Tuning an antibody against a DUF1653 protein

The starting design is an antibody Fv that meets a DUF1653 domain-containing protein from Curtobacterium through loops of both its chains. All structures and binding outcomes here are computed predictions, not laboratory measurements.

Target: MTPGRYRHFKGGEYEVVLLAKDVETEKPVVVYQALYGERGHWVRSLADFTEHVTRDGYDGPRFVPIVDGAGAGDARPAPSR

Starting design: VH: DVQLKQSGPGLVQPSQSLSITCTVSGFSVAYADIHWVRQSPGKGLEWLGVIKMSDITNYNAAFISRLTISKDNSKSQVFFKMNSLQANDTGIYYCGRDGFDDDMGYWGQGTSVTVSS VL: DIQMTQTTSSLSASLGDRVTISCRASQDIKNVLNWYQQKPDGTVKLLIYYAKRLHSGVPSRFSGSGSGTDYSLTISNLEQEDIATYFCQQAQNSPYTFGGGTKLEIK

Predicted complex (target, then binder):
């Protein structure tokens, strides 16, 4: 999993800033920033960030890498936690 | 502070339409999904639908023929309209702000609706 | 539609008790389950989301457990302010259905 832009399956866009380690669990975490609203920084486990999700007809990663190309037009961000 | 304040009529006659406005503060409705649920004596809590930040709506199929959810981002308002109310539509109607997992993390105060017979 | 069942509609317990409220889904909901508290005045608050994650500002005496079709809300060290009705809700697939509620009373 690499730094860069990702889209949450509910539509929000994020910039993954870095990977870190949780000192208590010694497991990797993802530090990322919302590209909408207040542009807040968030953290979650790497396992949770990369989890496969099957909900409401969606079947894929929780966060999908955004491959830069012709720009996205009118994509709208989702709420984040 | 996140708040959702609801307005709308408390008493509705049969076959009339219900309109509720949910006015939000402490966040931008342009970057949030807003859910609607109701609570009735006969059916308990029922999810009615959601308007996503993208303006796409998803309605509970049981209500889709008579329910419209819309919003005005510049006014920080979400609008709920349900047509053809009957006695079993009596209950308390809530709006709420979504999180990642379609949870209602923040609820409006509720709008008590009585459909007189 | 996914049906959510809370078989216990009413529960009595003493202050300081540990209380467990159960919720069963008609199919696997993959931990996409929320718990809500409704106070007697009608105020509703989120307690737990994604089966086990504590919502901001919720006391740590609340916890969620379970997986698949069987989920539970546990309140340790019951307090007077915990008098409420507790609802589960699945959000795995729309419509996002609720359980019938469990009313908690202090005896």
């Amino acid at each position: 999993m690499t730094p860069g832009r990702y889209r949450h399956f509910k539509g929000g866009e994020y910039e993954v800033v870095l990977l870190a380690k949780d000192v208590e669990t010694e497991k990797p975490v993802v530090v990322y920033q919302a590209l909408y609203g207040e542009r807040g920084h968030w953290v979650r486990s790497l396992a949770d960030f990369t989890e496969h999700v099957t909900r409401d007809g969606y079947d894929g990663p929780r966060f999908v890498p955004i491959v830069d190309g012709a720009g996205a037009g009118d994509a709208r961000p989702a709420p984040s936690r | 502070d996140v708040q959702l304040k609801q307005s709308g009529p408390g008493l509705v006659q049969p076959s009339q339409s219900l309109s509720i406005t949910c006015t939000v503060s402490g966040f931008s409705v342009a970057y949030a999904d807003i859910h609607w649920v109701r609570q009735s004596p006969g059916k308990g809590l029922e999810w009615l639908g959601v308007i996503k930040m993208s303006d796409i709506t998803n309605y509970n199929a049981a209500f889709i023929s008579r329910l419209t959810i819309s919003k005005d981002n510049s006014k920080s308002q979400v609008f709920f309209k349900m047509n053809s109310l009957q006695a079993n539509d009596t209950g308390i109607y809530y709006c709420g702000r979504d999180g990642f997992d379609d949870d209602m993390g923040y609820w409006g105060q509720g709008t008590s609706v009585t459909v007189s017979s | 539609d996914i049906q959510m069942t809370q078989t216990t509609s009413s529960l009595s317990a003493s202050l300081g008790d540990r209380v467990t409220i159960s919720c069963r889904a008609s199919q696997d909901i993959k931990n996409v389950l929320n718990w809500y508290q409704q106070k007697p005045d009608g105020t509703v608050k989120l307690l737990i989301y994604y089966a086990k994650r504590l919502h901001s500002g919720v006391p740590s005496r609340f916890s969620g457990s379970g997986s698949g079709t069987d989920y539970s809300l546990t309140i340790s060290n019951l307090e007077q302010e915990d008098i409420a009705t507790y609802f589960c809700q699945q959000a795995q697939n729309s419509p996002y259905t609720f359980g019938g509620g469990t009313k908690l009373e202090i005896k």

Binder residues carry H: for the heavy chain or L: for the light, numbered sequentially along each chain. Target residues have no prefix.

Initially, the third heavy loop sets H:D98, H:D101 and H:D102 against the positive charges of K10 and R55, while H:F100 rests on Y14. The third light loop hydrogen-bonds along T54, R55 and D56, and L:R53 pairs with D48. Each trial modifies the best design so far and is compared with it.

What does H:S54N+L:S94A do to the strength of the complex? It is predicted to strengthen it, and both changes are kept. Heavy position 54 has no steady contact either way, and L:A94 retains the serine's backbone hydrogen bond to D56, which needs no hydroxyl. The pose shifts: H:F100 packs on K10, H:D101 switches its salt bridge from R55 to R44, and H:D102 trades its salt bridges for a backbone hydrogen bond to K10. These contacts do not clearly explain the gain or single out either change.

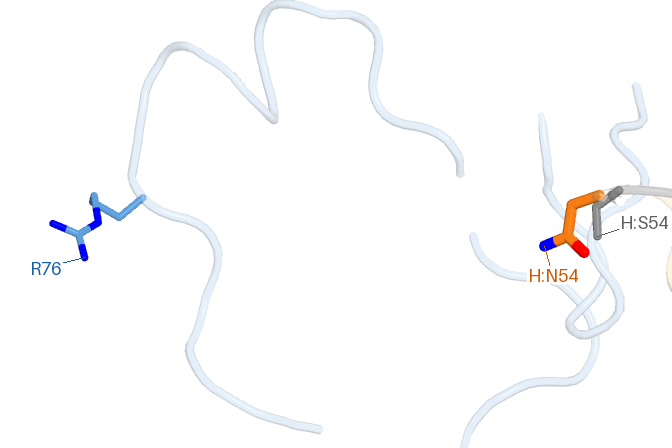
H:S54N near target R76, with the old side chain gray, the new one orange and target residues blue. In every panel, a dashed line is a polar contact in that particular model; the discussion ignores those that don't recur across predictions.

In deciding what to keep, how should we expect H:F100Y+L:N93P to bind? Far worse, by prediction, so it is dropped. H:F100 lay against K10 and L:N93 hydrogen-bonded to the backbone of D56, but the variant cannot be placed reliably. Proline may distort the third light loop, or tyrosine's hydroxyl may fit poorly.

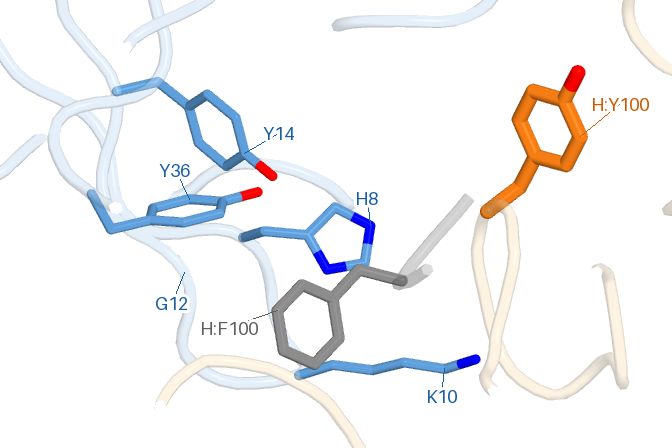
H:F100Y laid onto the earlier design's pose, with target H8, K10, Y14 and Y36.

Is L:R53Q worth synthesizing for tighter binding? No, it is expected to bind worse. This arginine in the second light loop forms salt bridges with D48 and E51, whereas neutral glutamine makes no lasting contact and the pose moves. A positive charge seems useful here despite nearby R62.

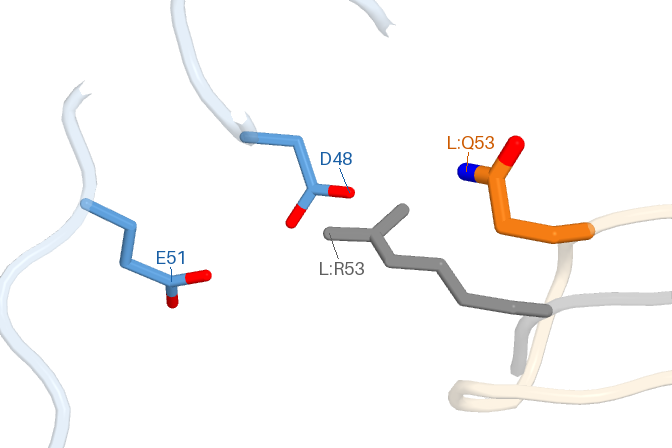
L:R53Q with target D48 and E51.

What impact does L:Y96A have on binding strength? Predicted strength falls sharply. The tyrosine, in the third light loop, both packs against D56 and hydrogen-bonds to it. Alanine's methyl group is too short to replace it, which may be why no dependable pose emerges.

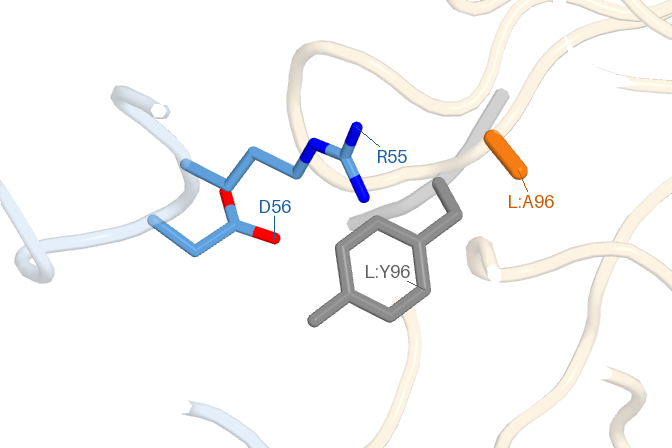
L:Y96A with target R55 and D56.

How does H:G99F change affinity? The prediction is that it rises, and the change is carried forward. Glycine offered no steady contact from the third heavy loop, while phenylalanine packs on W42. As the pose adjusts, neighbouring H:F100 gives up packing on K10 for Y14, Y32 and W42. The two rings probably help by covering this aromatic patch together.

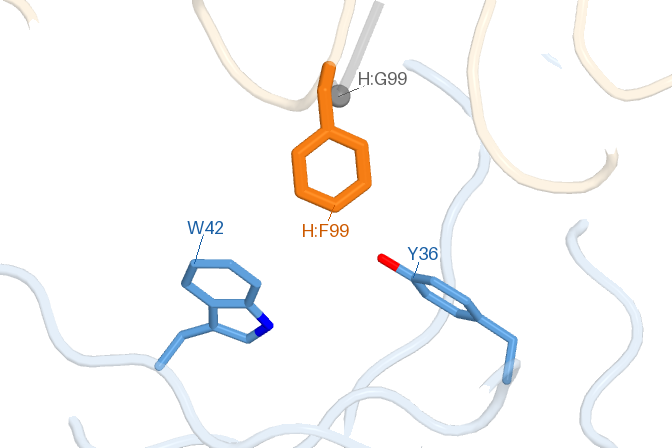
H:G99F with target Y36 and W42.

True or false: H:F100Y+L:N93G would favor binding? False; it is predicted to disfavor it. H:Y100 stays on H8, Y14 and Y32, hydrogen-bonds to Y32, and exchanges W42 for R44 and F63. L:G93 loses the asparagine's hydrogen bond to the D56 backbone, and L:A94 loses its bond to D56 too. A loosened light loop could be responsible, but so could the tyrosine, which has not been tried alone.

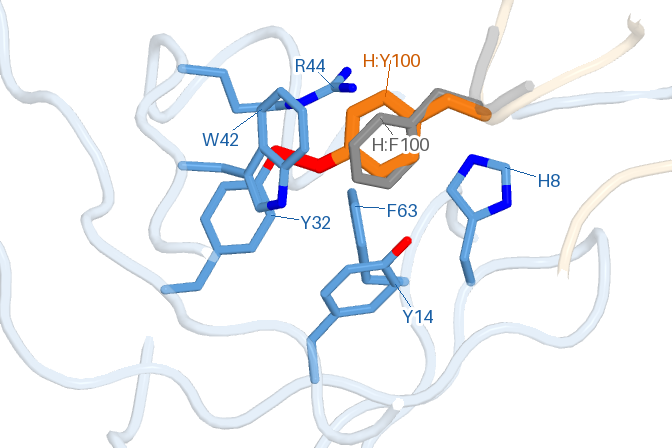
H:F100Y with target H8, Y14, Y32, W42, R44 and F63.

What does L:Y96G do to the complex? It weakens it in the prediction. Glycine supplies neither the packing nor the hydrogen bond to D56, and L:N93 also loses its bond there, although L:Q92 now leans on R55. Together with the alanine result, this suggests that D56 needs a substantial partner at this position.

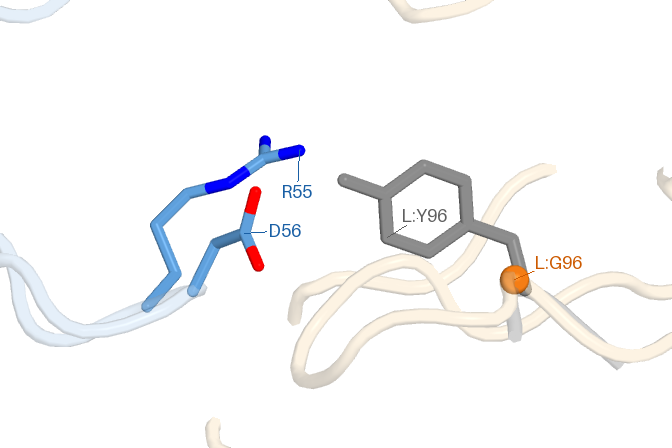
L:Y96G with target R55 and D56.

Should we expect L:V32E to bind differently from the best design so far? No, predicted binding is about the same, and valine stays. In the first light loop, packing against R55 gives way to a salt bridge with it. The new attraction may only repay the lost packing and the cost of stripping water from the charges.

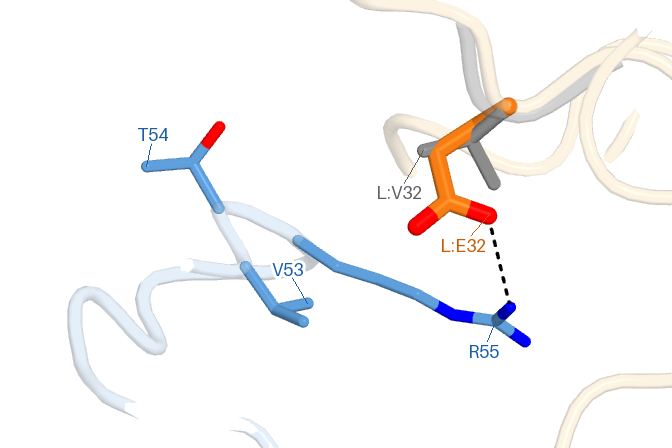
L:V32E with target V53, T54 and R55.

Is H:D103E worth making for tighter binding? No, the prediction is weaker binding. Aspartate and glutamate both reach from the third heavy loop to form salt bridges with K10 and R55. However, the backbone hydrogen bond from L:A91 to R55 disappears, while H:D101 gains one. The extra methylene may disturb the arrangement around R55.

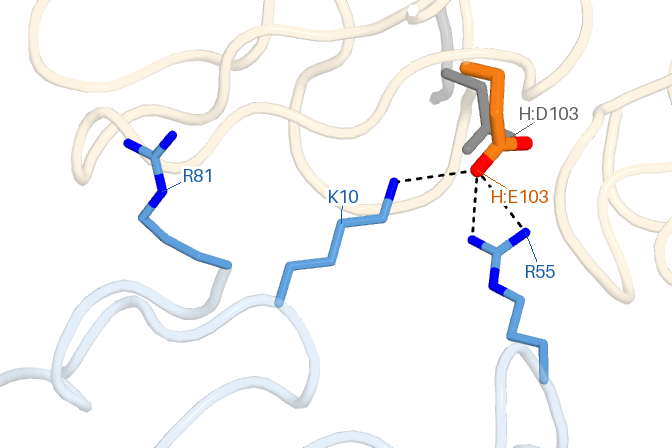
H:D103E with target K10, R55 and R81.

What is the impact of L:Y50L+L:N93D? Computed binding strength is essentially unaffected, and neither change is adopted. L:Y50 packed on E51 from the second light loop, whereas leucine only grazes R62. L:D93 preserves the hydrogen bond to the D56 backbone but puts like charges close together. The pair is tolerated in this pose, though the separate effects are unknown.

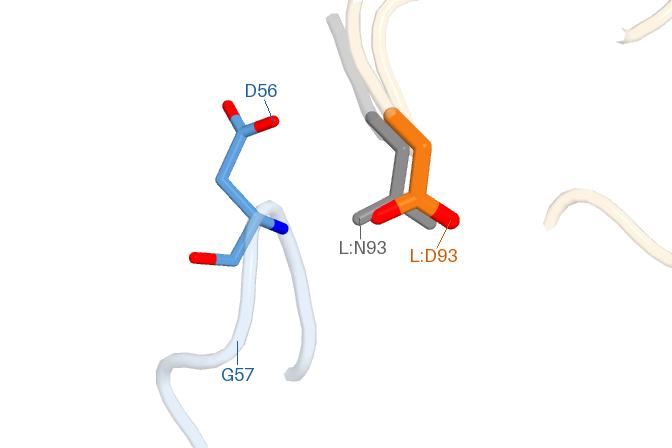
L:N93D with target D56 and G57.

How does H:K52M+L:R53K change affinity? It is predicted to raise it, and both changes stay. In the second heavy loop, a lysine without steady contacts becomes a methionine packed on R76 and P79. L:K53 keeps the salt bridges to D48 and E51 and remains near R62, but is no longer close to R44. The pose shifts, pairing H:D33 with K10, bringing H:F100 onto F63, and moving H:D101 from R44 to H8. Added packing and reduced repulsion are both plausible causes.

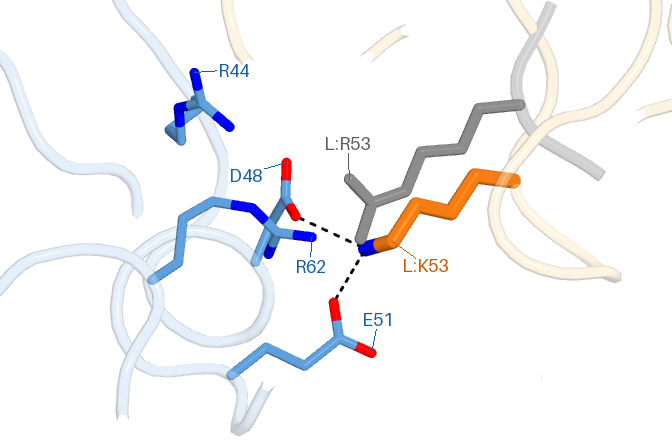
L:R53K with target R44, D48, E51 and R62.

True or false: H:D101V+L:Y50F would favor binding? False; predicted binding is much worse, with no trustworthy pose. H:D101 packed on H8 and F9, hydrogen-bonded to H8 and paired with R62. L:Y50, by now resting on V53 and R55, hydrogen-bonded to R55. Valine removes the carboxylate and phenylalanine the hydroxyl, so either polar loss could matter.

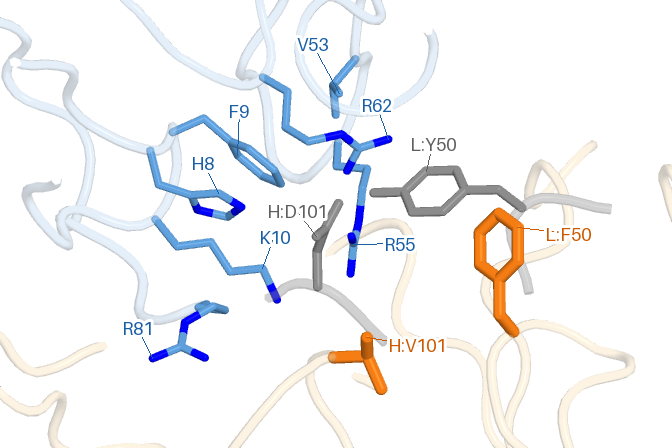
H:D101V+L:Y50F with target H8, F9, V53, R55 and R62.

What does L:Y50S+L:N93Y do to the strength of the complex? It greatly weakens it in the model. Serine holds neither V53 nor R55, while L:Y93 packs on D56, which asparagine only brushed. The binder shifts, breaking the H:D33 salt bridge to K10 and taking H:D101 from H8 toward R44 and the like-charged D48. Losing the ring at light position 50 may be costly in this pose, but the new tyrosine could also contribute.

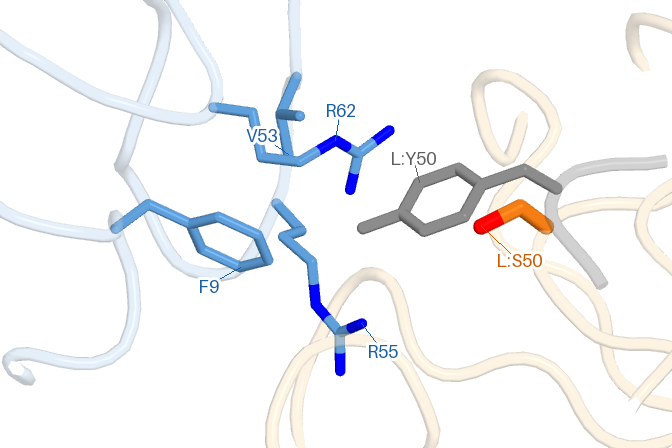
L:Y50S with target F9, V53, R55 and R62.

In choosing what to keep, how should we expect H:D103Y to compare? It is predicted to bind far worse. The aspartate's salt bridge to R55 vanishes, and tyrosine finds no steady partner. The pose moves, separating H:F100 from F63, H:D101 from H8 and L:Y50 from V53. Either lost charge or added bulk might explain this.

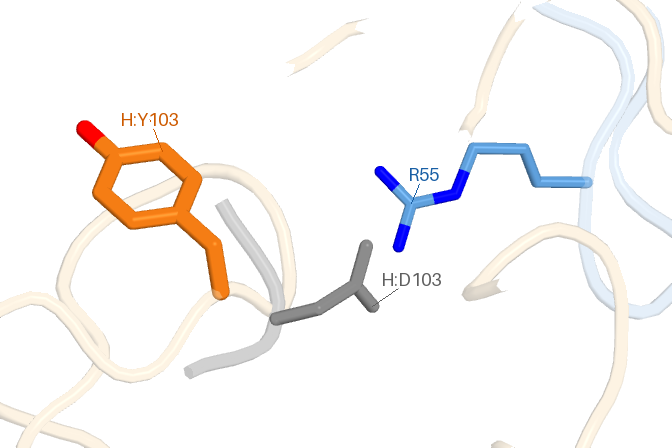
H:D103Y with target R55.

Is H:D103S worth synthesizing for tighter binding? No, it is expected to bind much worse, and its placement is uncertain. Serine is small and polar but cannot form the salt bridge to R55, so bulk alone is unlikely to be the problem. Taken with glutamate and tyrosine, it suggests that both the charge and the length of aspartate matter.

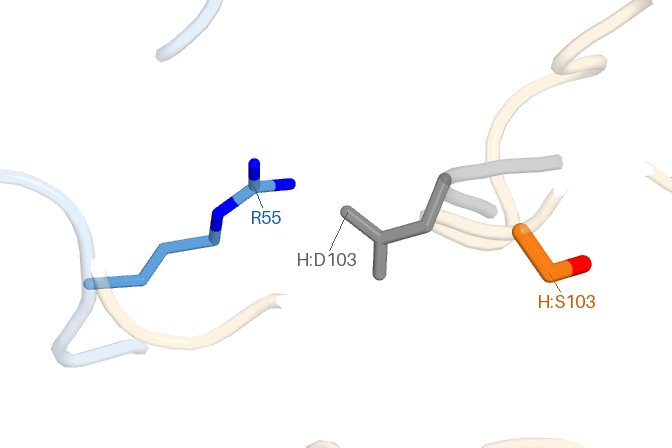
H:D103S with target R55.

What impact does H:D98E have on binding strength? The computed strength drops steeply. The salt bridge to K10 survives, but the pose changes: H:F99 leaves W42, and H:F100 loses H8 and Y14 while gaining R44. New salt bridges from H:D101 to R55 and H:D102 to K10 apparently cannot compensate. The longer acid probably displaces the third heavy loop from the aromatic patch.

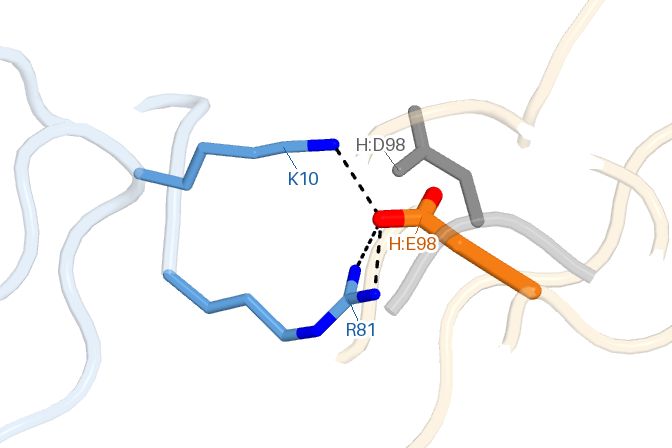
H:D98E with target K10 and R81.

How does H:M52Y+H:F100M change affinity? Predicted affinity is about unchanged, so neither change is kept. H:Y52 packs on S80 and R81 instead of R76 and P79. H:M100 retains Y14 and W42 and makes a backbone hydrogen bond to K10, but gives up H8, Y32 and F63. In the shifted pose, H:D33 and H:D98 form salt bridges with R81, which may offset the reduced aromatic packing.

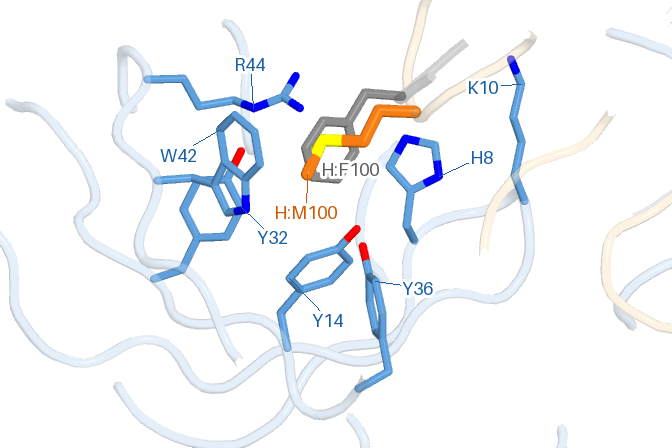
H:F100M with target H8, K10, Y14, Y32 and W42.

The best design overall carries H:K52M+H:S54N+H:G99F+L:R53K+L:S94A. It is predicted to bind far better than the start, with a confidently modelled interface.

Final design: VH: DVQLKQSGPGLVQPSQSLSITCTVSGFSVAYADIHWVRQSPGKGLEWLGVIMMNDITNYNAAFISRLTISKDNSKSQVFFKMNSLQANDTGIYYCGRDFFDDDMGYWGQGTSVTVSS VL: DIQMTQTTSSLSASLGDRVTISCRASQDIKNVLNWYQQKPDGTVKLLIYYAKKLHSGVPSRFSGSGSGTDYSLTISNLEQEDIATYFCQQAQNAPYTFGGGTKLEIK

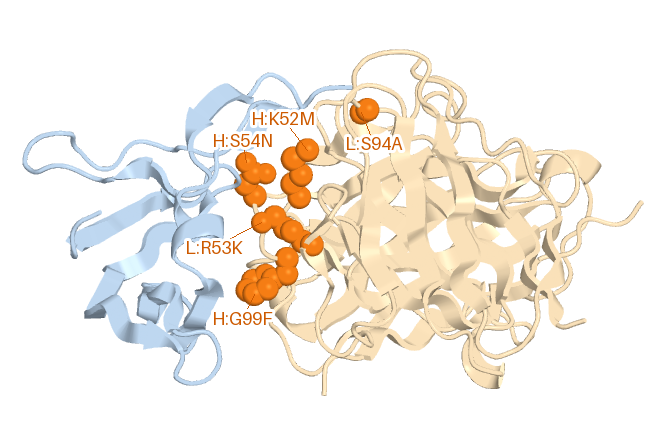
The whole final complex, with the target pale blue, the binder pale orange and side chains that differ from the start as orange spheres.

The predictions favor hydrophobic cover for the target's aromatic patch: phenylalanine at H:99 against W42, and at H:100 among H8, Y14, Y32, W42 and F63. Beside these, they favor short acids, with H:D98 facing K10 and H:D103 facing R55. H:D101, reaching H8 and R62, and H:M52, on R76 and P79, also belong to the favored interface, though neither was tested alone.

On the light chain, the predictions favor a positive charge at L:53 for D48 and E51, and tyrosine at L:96 for D56, alongside the third loop's hydrogen bonds to T54, R55 and D56. Tyrosine at L:50 looks worth retaining in the final pose, although leucine was tolerated in an earlier paired change. L:32 accepts valine or glutamate.

They argue against lengthening H:D98 or H:D103, neutralizing H:D103 or light position 53, and shrinking L:Y96. Pairing tyrosine at H:100 with proline or glycine at L:93 is also disfavored. Keeping or adding a salt bridge is not enough to improve predicted binding here; its geometry apparently has to suit the surrounding packing and hydrogen bonds.